Engineer: The target is the ribonuclease P protein component from Bacteroidota.

Target sequence: MILLGLFCKMEALHRHTFPKSQHLTGRTAIAELFAEGKSFVQFPIRVIVLCVPKEKEPVRVLLSVPKSHFKRAVDRNRYKRLLRETYRLNNGSLLAAVADKDYSLHVAFVVMAQEMPSYADLSLLMQKIIEKIGERLP

Starting binder: QDEDLSPRERVRAARRAIRAWLRRNPDADNADLLAAVEAAPDGEDAFDVMILDANGEVVADDDDDDQ

This is the structural model for those sequences.
Amino acid sequence: MILLGLFCKMEALHRHTFPKSQHLTGRTAIAELFAEGKSFVQFPIRVIVLCVPKEKEPVRVLLSVPKSHFKRAVDRNRYKRLLRETYRLNNGSLLAAVADKDYSLHVAFVVMAQEMPSYADLSLLMQKIIEKIGERLP
Amino acid sequence: QDEDLSPRERVRAARRAIRAWLRRNPDADNADLLAAVEAAPDGEDAFDVMILDANGEVVADDDDDDQ
């Protein structure tokens, strides 16, 4: 079956009433990412991706680190920092690919791990995640 | 300028959305997270959340709400 894995909200563009508050940082946009987005796992990270009507930002990202696996705030902050840094290191090809599209992406990275990865391991993992997102772009 | 939500409200919205998603997608990879979410009162607060723009700059973070 055809995978329409990244659902695009093209019909919303035809309505003329698509609210700007539906950016990833808005309540509606966040809810829609998780409700409508398509996911894959690149263990230990669940990735959820949704195509949205074109925005100024080609890609917006949400990171999530579980408190159940990381009780100390310092460890969760370190994991968030590692995710942010490795994303920034590896996001260039994705930003370029999406910049030429009629849509933007909202992406979530949900950590499932019980262990803190090294920077080097997470960087390689993020590289694979970015490649997989790019391969799935409509 | 694009959003009316405070950073705290954005974090709460994200946590709520993740919780709802886990309930709709129960698989072996999510089992530990789902159990943690179900044990937490009001879904408080199984996750830290950080939201980034395209360049990786922070738009919202649990730690930025230090006041």

Analyst: All structures and binding outcomes here are computed, and none is measured.

Engineer: The starting binder is our template. What do R24M, A54N and G56W do to it?

Analyst: Together they are predicted to be very damaging, leaving no reliable binding pose. In the template, helix residue R24 only grazes target F34 and A35. The backbone of loop residue A54 hydrogen-bonds to target E57, V59 and N91, and that of G56 to target R84. Larger side chains may not fit this closely held loop, though no substitution is isolated.

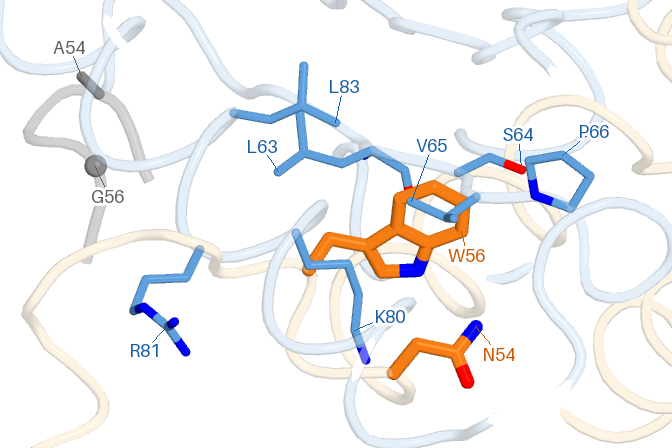
A54N and G56W overlaid on the template's pose near target L63, V65 and K80, with old side chains gray, new ones orange and target residues blue. Dashes in these pictures mark polar contacts in a single prediction; the text counts only contacts that most of the models share.

Engineer: What about W21Q with V58W?

Analyst: This candidate is predicted to weaken binding sharply and has no dependable pose. W21, on the binder's first helix, lies against target F34, R46 and I48, while loop residue V58 touches target R84. Glutamine gives up a broad aromatic face, and tryptophan may crowd the loop. Either could be responsible.

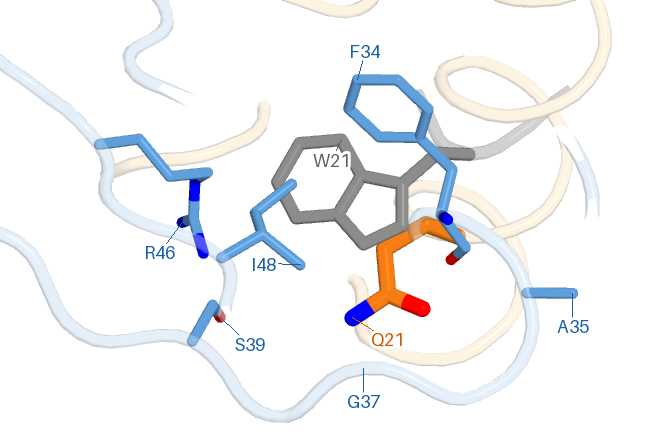
W21Q among target F34, R46 and I48.

Engineer: And I51Y with L52Q, in the binder's first strand?

Analyst: The pair is predicted to be severely harmful, and the pose becomes uncertain. Template I51 rests on target L62. L52 pairs its backbone with target V61 and nestles against V61, L63 and R84. Glutamine is probably too polar for that patch, but the bulkier tyrosine may contribute.

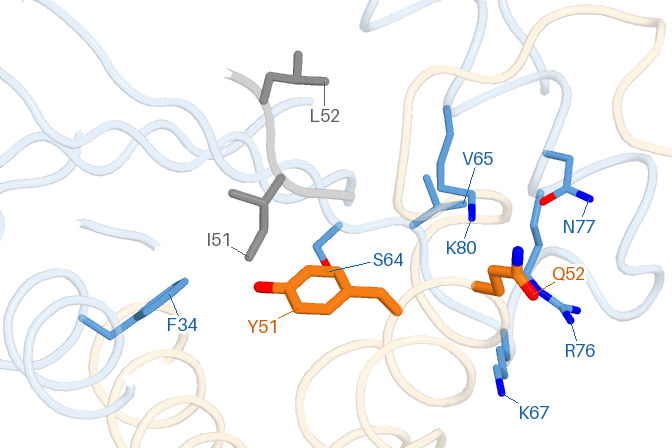
I51Y and L52Q overlaid on the template's pose, with target F34, V65 and K80.

Engineer: How do A14K and L33H fare?

Analyst: Binding is predicted to weaken greatly, with no settled pose. Binder A14 just reaches target I30 and L62, and L33, on the second helix, meets target P66, H69 and M112. Both substitutions bring polar groups to largely nonpolar surfaces, a plausible cost that cannot be divided between them.

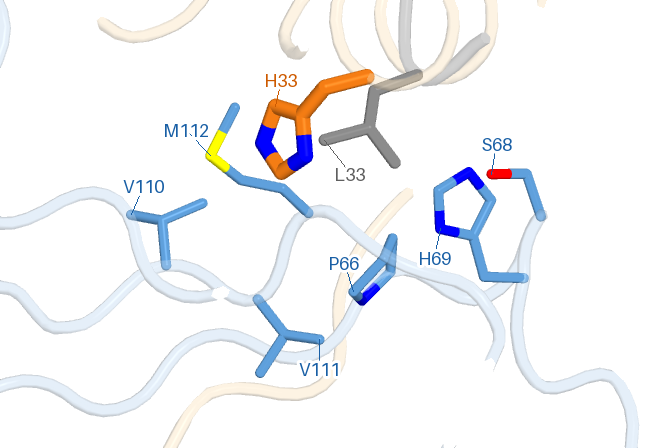
L33H beside target P66, H69 and M112.

Engineer: Suppose the candidate carries A46I and A54K.

Analyst: That is predicted to be highly damaging, and no convincing pose emerges. These loop alanines flank the binder's first strand, A46 bonding to the backbone of target K67 and A54 to that of V59. A54 also fits against target P58, where lysine may be too long, although A46I is not ruled out.

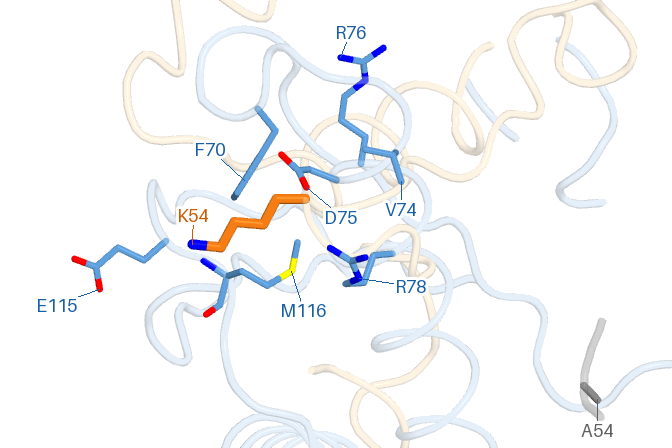
A54K overlaid on the template's pose, with target F70, R76 and R78.

Engineer: What does D48M do alone?

Analyst: It is predicted to be very harmful, leaving the binder without a reliable pose. Strand residue D48 pairs with the backbone of target V65 and forms salt bridges with target K67, R76 and K80. Methionine could keep the backbone bond but cannot offset those positive charges, so the acid is probably what matters.

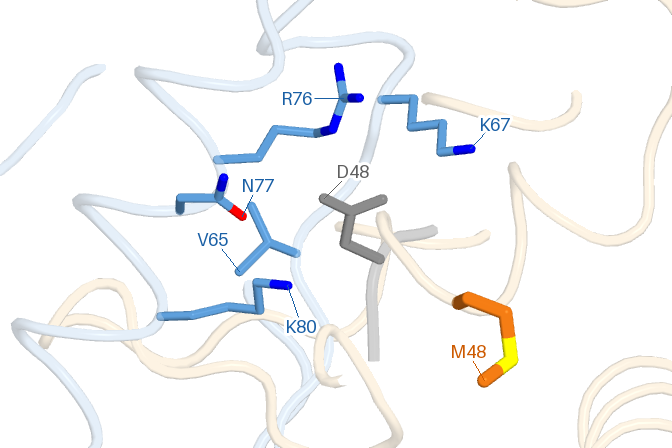
D48M overlaid on the template's pose near target K67, R76 and K80.

Engineer: What happens with A17G and L52I?

Analyst: They are predicted to strengthen binding, and this candidate becomes the template. I52 keeps the backbone bond to target V61 and the contacts with V61 and R84, while trading L63 for Y87. Its branched side chain generally suits a strand. Binder A17 leaned on target I30 and F34, whereas glycine only skims F34, but binder A13 and A14 now settle against target I30 and L62. The gain, which may come from either substitution, survives losing salt bridges from binder D48 to target K80 and binder E57 to target R88.

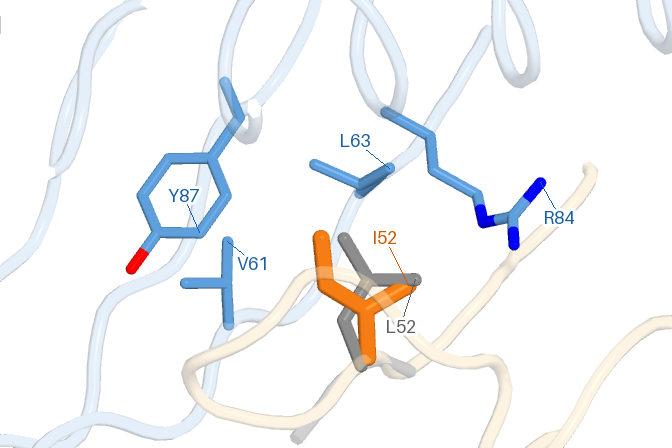
L52I with target V61, L63, R84 and Y87.

Engineer: How about D2S and L5Q, near the binder's N-terminus?

Analyst: The combination is predicted to be harmful, so the template stays. D2 brushed target G26, R27 and T28, and serine makes no lasting contact. L5 covered target G26 and R27, while glutamine keeps only R27. A looser hold on this loop may explain the result. Binder D48 also switches a salt bridge from target K67 to K80.

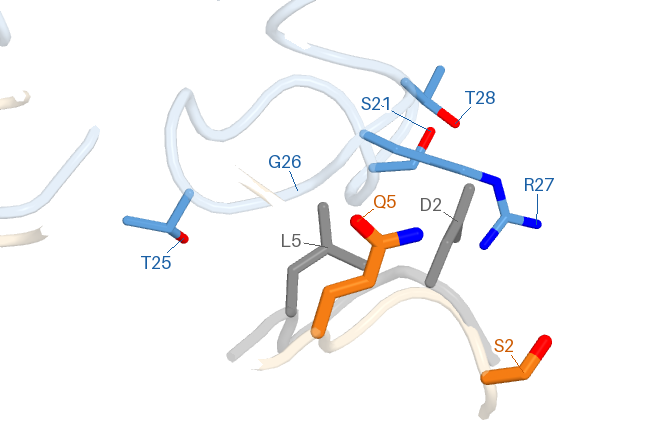
D2S and L5Q near target G26, R27 and T28.

Engineer: And I51R with E57L?

Analyst: These are predicted to weaken binding drastically, with no trustworthy pose. Binder I51 lies against target R60 and L62, so arginine would put like charges together. Binder E57 forms a salt bridge with target R84, which leucine cannot make. Both are plausible causes.

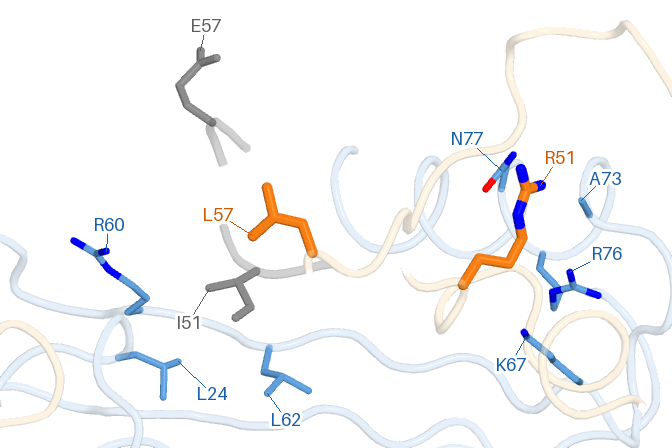
I51R and E57L overlaid on the template's pose, with target R60, L62 and R76.

Engineer: What if I51Y is paired with D53P?

Analyst: That pairing is predicted to be severely damaging, and the pose is unresolved. Binder D53 touches target E57, so proline removes a like-charge pairing, but it also constrains the backbone just after the strand. Tyrosine may fit poorly against target R60 and L62. Both candidates containing I51Y fare badly, which is suggestive without isolating it.

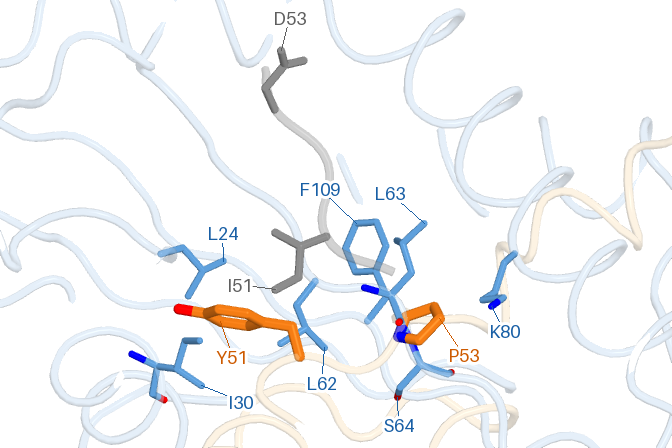
I51Y and D53P overlaid on the template's pose, with target I30, L62 and L63.

Engineer: What does A13L do in the first helix?

Analyst: It is predicted to be advantageous and joins the template. Alanine touched target I30, and leucine reaches R27 as well, probably covering more nonpolar surface. Elsewhere, binder A54 gains a backbone hydrogen bond to target Y87, while binder N55 loses one to target R88.

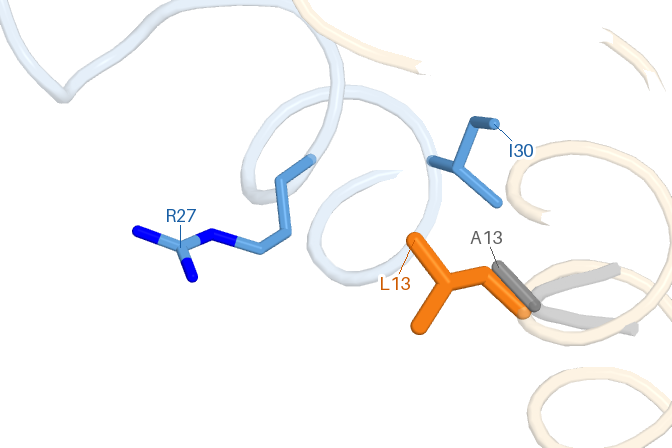
A13L beside target R27 and I30.

Engineer: How do Q1S, D45P and A46L do together?

Analyst: They are predicted to be helpful, and all three are carried forward. Binder Q1 had no steady partner, whereas S1 bonds to the backbone of target S21. P45 gives up aspartate's salt bridge and hydrogen bond to target K67, while L46 keeps its backbone bond to that lysine. Binder D2 and L33 gain contact with target T28 and H69, respectively. A better anchored terminus or a stiffer loop might help, but the credit is shared.

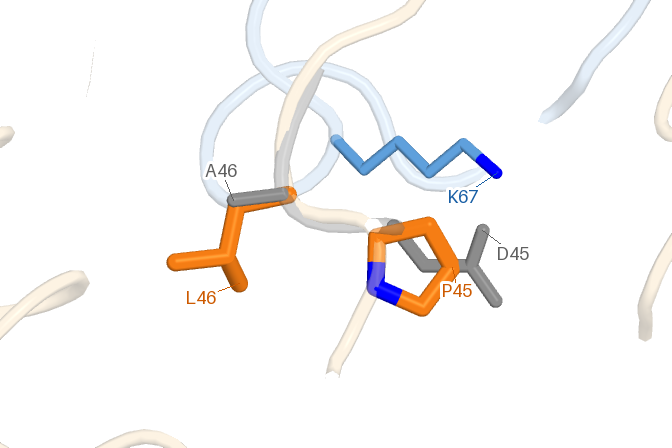
D45P and A46L next to target K67.

Engineer: What about N30D with V58F?

Analyst: This candidate is predicted to be very harmful and lacks a credible pose. Binder N30, on the second helix, only grazes target R46 and M112, and binder V58 sits against target R84. Aromatics at 58 appear in two poor candidates, hinting at limited room, but both carry another substitution.

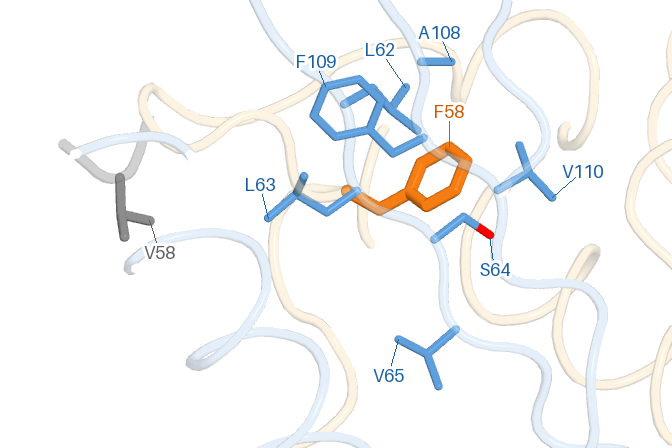
V58F overlaid on the template's pose, with target L62, L63 and V65.

Engineer: And L5R by itself?

Analyst: Binding is predicted to weaken substantially. Binder L5 now only skims target T28, and arginine finds no steady partner. Binder W21 loses contact with target S39, while I52 regains target L63. Added positive charge may be unwelcome near this basic target, but the contacts do not explain so large an effect.

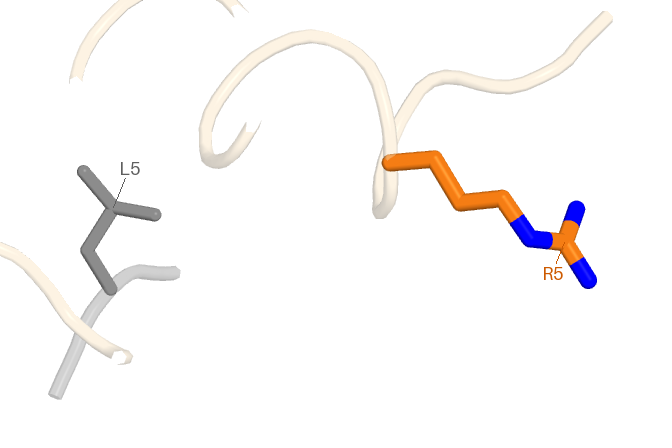
L5R, with the old binder overlaid on the new pose and no target residue close enough to draw.

Engineer: What do L5Q, L13E and V49I do?

Analyst: The trio is predicted to be highly damaging, and the pose shifts. Binder Q5 and E13 make no stable contact, so L13's hold on target T28 and I30 is gone, and binder D2 lets go of T28 and A29. In the strand, I49 keeps valine's contact with target L62 and adds S64. Releasing the N-terminal region seems the likelier cause, though V49I is never seen alone.

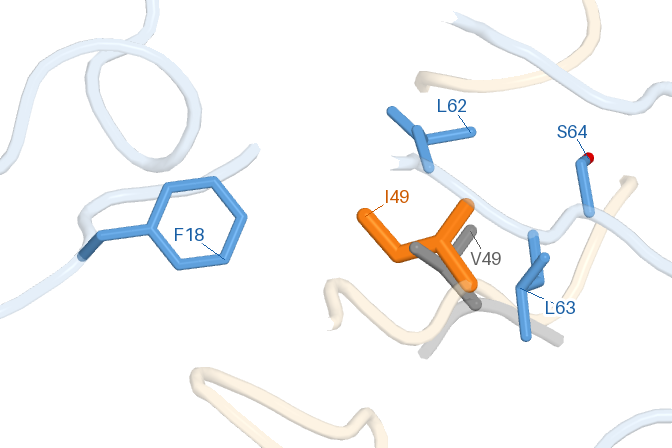
V49I with target L62, L63 and S64.

Engineer: How does N30E fare?

Analyst: It is predicted to weaken binding. Where asparagine barely reached target R46 and M112, glutamate forms a salt bridge with R46 and lies against M112. However, binder W21 loses R46 and binder D29 loses M112. The new side chain may displace useful contacts, outweighing its own and others gained elsewhere.

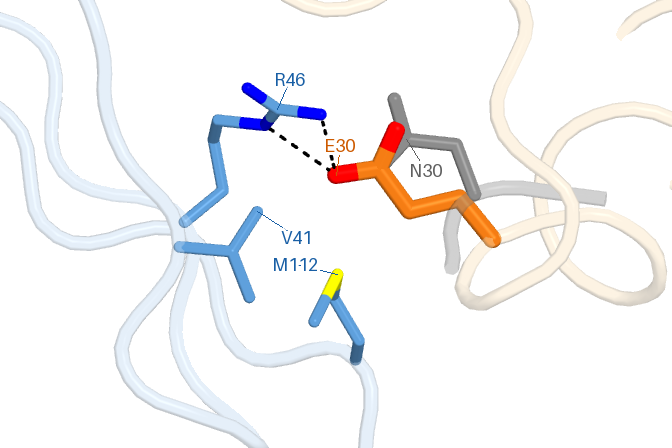
N30E near target V41, R46 and M112.

Engineer: And V59I, in the binder's second strand?

Analyst: It is predicted to be harmless, with no clear gain, so the template is unchanged. Valine just touches target R60, and isoleucine contacts it more fully, apparently to little effect.

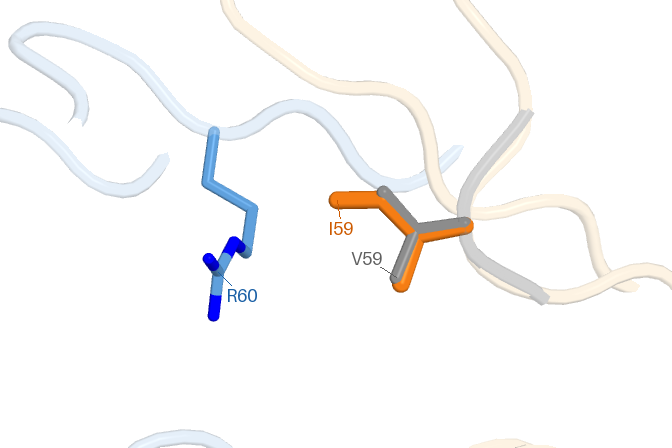
V59I beside target R60.

Engineer: Which design is best overall?

Analyst: The template carrying Q1S, A13L, A17G, D45P, A46L and L52I. It is predicted to bind far more strongly than the starting binder, with a confidently modelled interface.

Final binder: SDEDLSPRERVRLARRGIRAWLRRNPDADNADLLAAVEAAPDGEPLFDVMIIDANGEVVADDDDDDQ

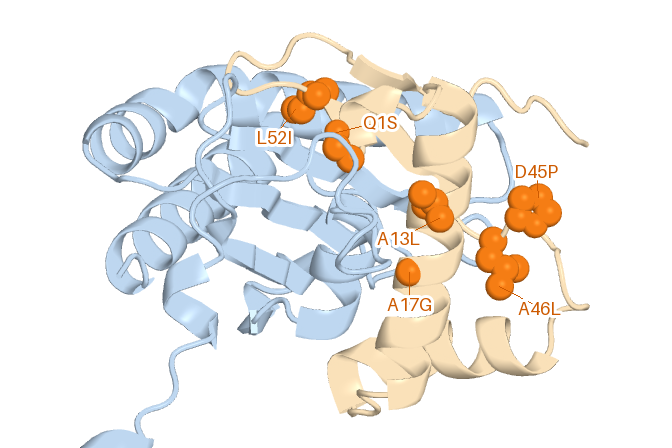
The final complex, with the target pale blue, the binder pale orange and side chains that differ from the start as orange spheres.

Engineer: What does this target want from a binder?

Analyst: The predictions favor a strand and its flanking loops, binder positions 46 to 54, pairing with the target backbone between V59 and K67. The clearest side-chain preference is aspartate at 48, facing target R76 and K80. The best design also has nonpolar residues at 49 to 52 and small ones at 54 and 56. Binder acids D27, E57 and D61 meet target R46, R84 and K80, respectively.

On the helices, the predictions favor leucine at 13 against target T28 and I30. Less directly, they support tryptophan at 21 against target F34, R46 and I48, and leucine at 33 against target P66, H69 and M112.

They argue against methionine at 48, arginine at 5 and glutamate at 30, despite that glutamate's extra salt bridge. On evidence from combined substitutions only, they also discourage polar residues at 13, 21, 33 and 52, and bulkier ones at 51, 54, 56 and 58.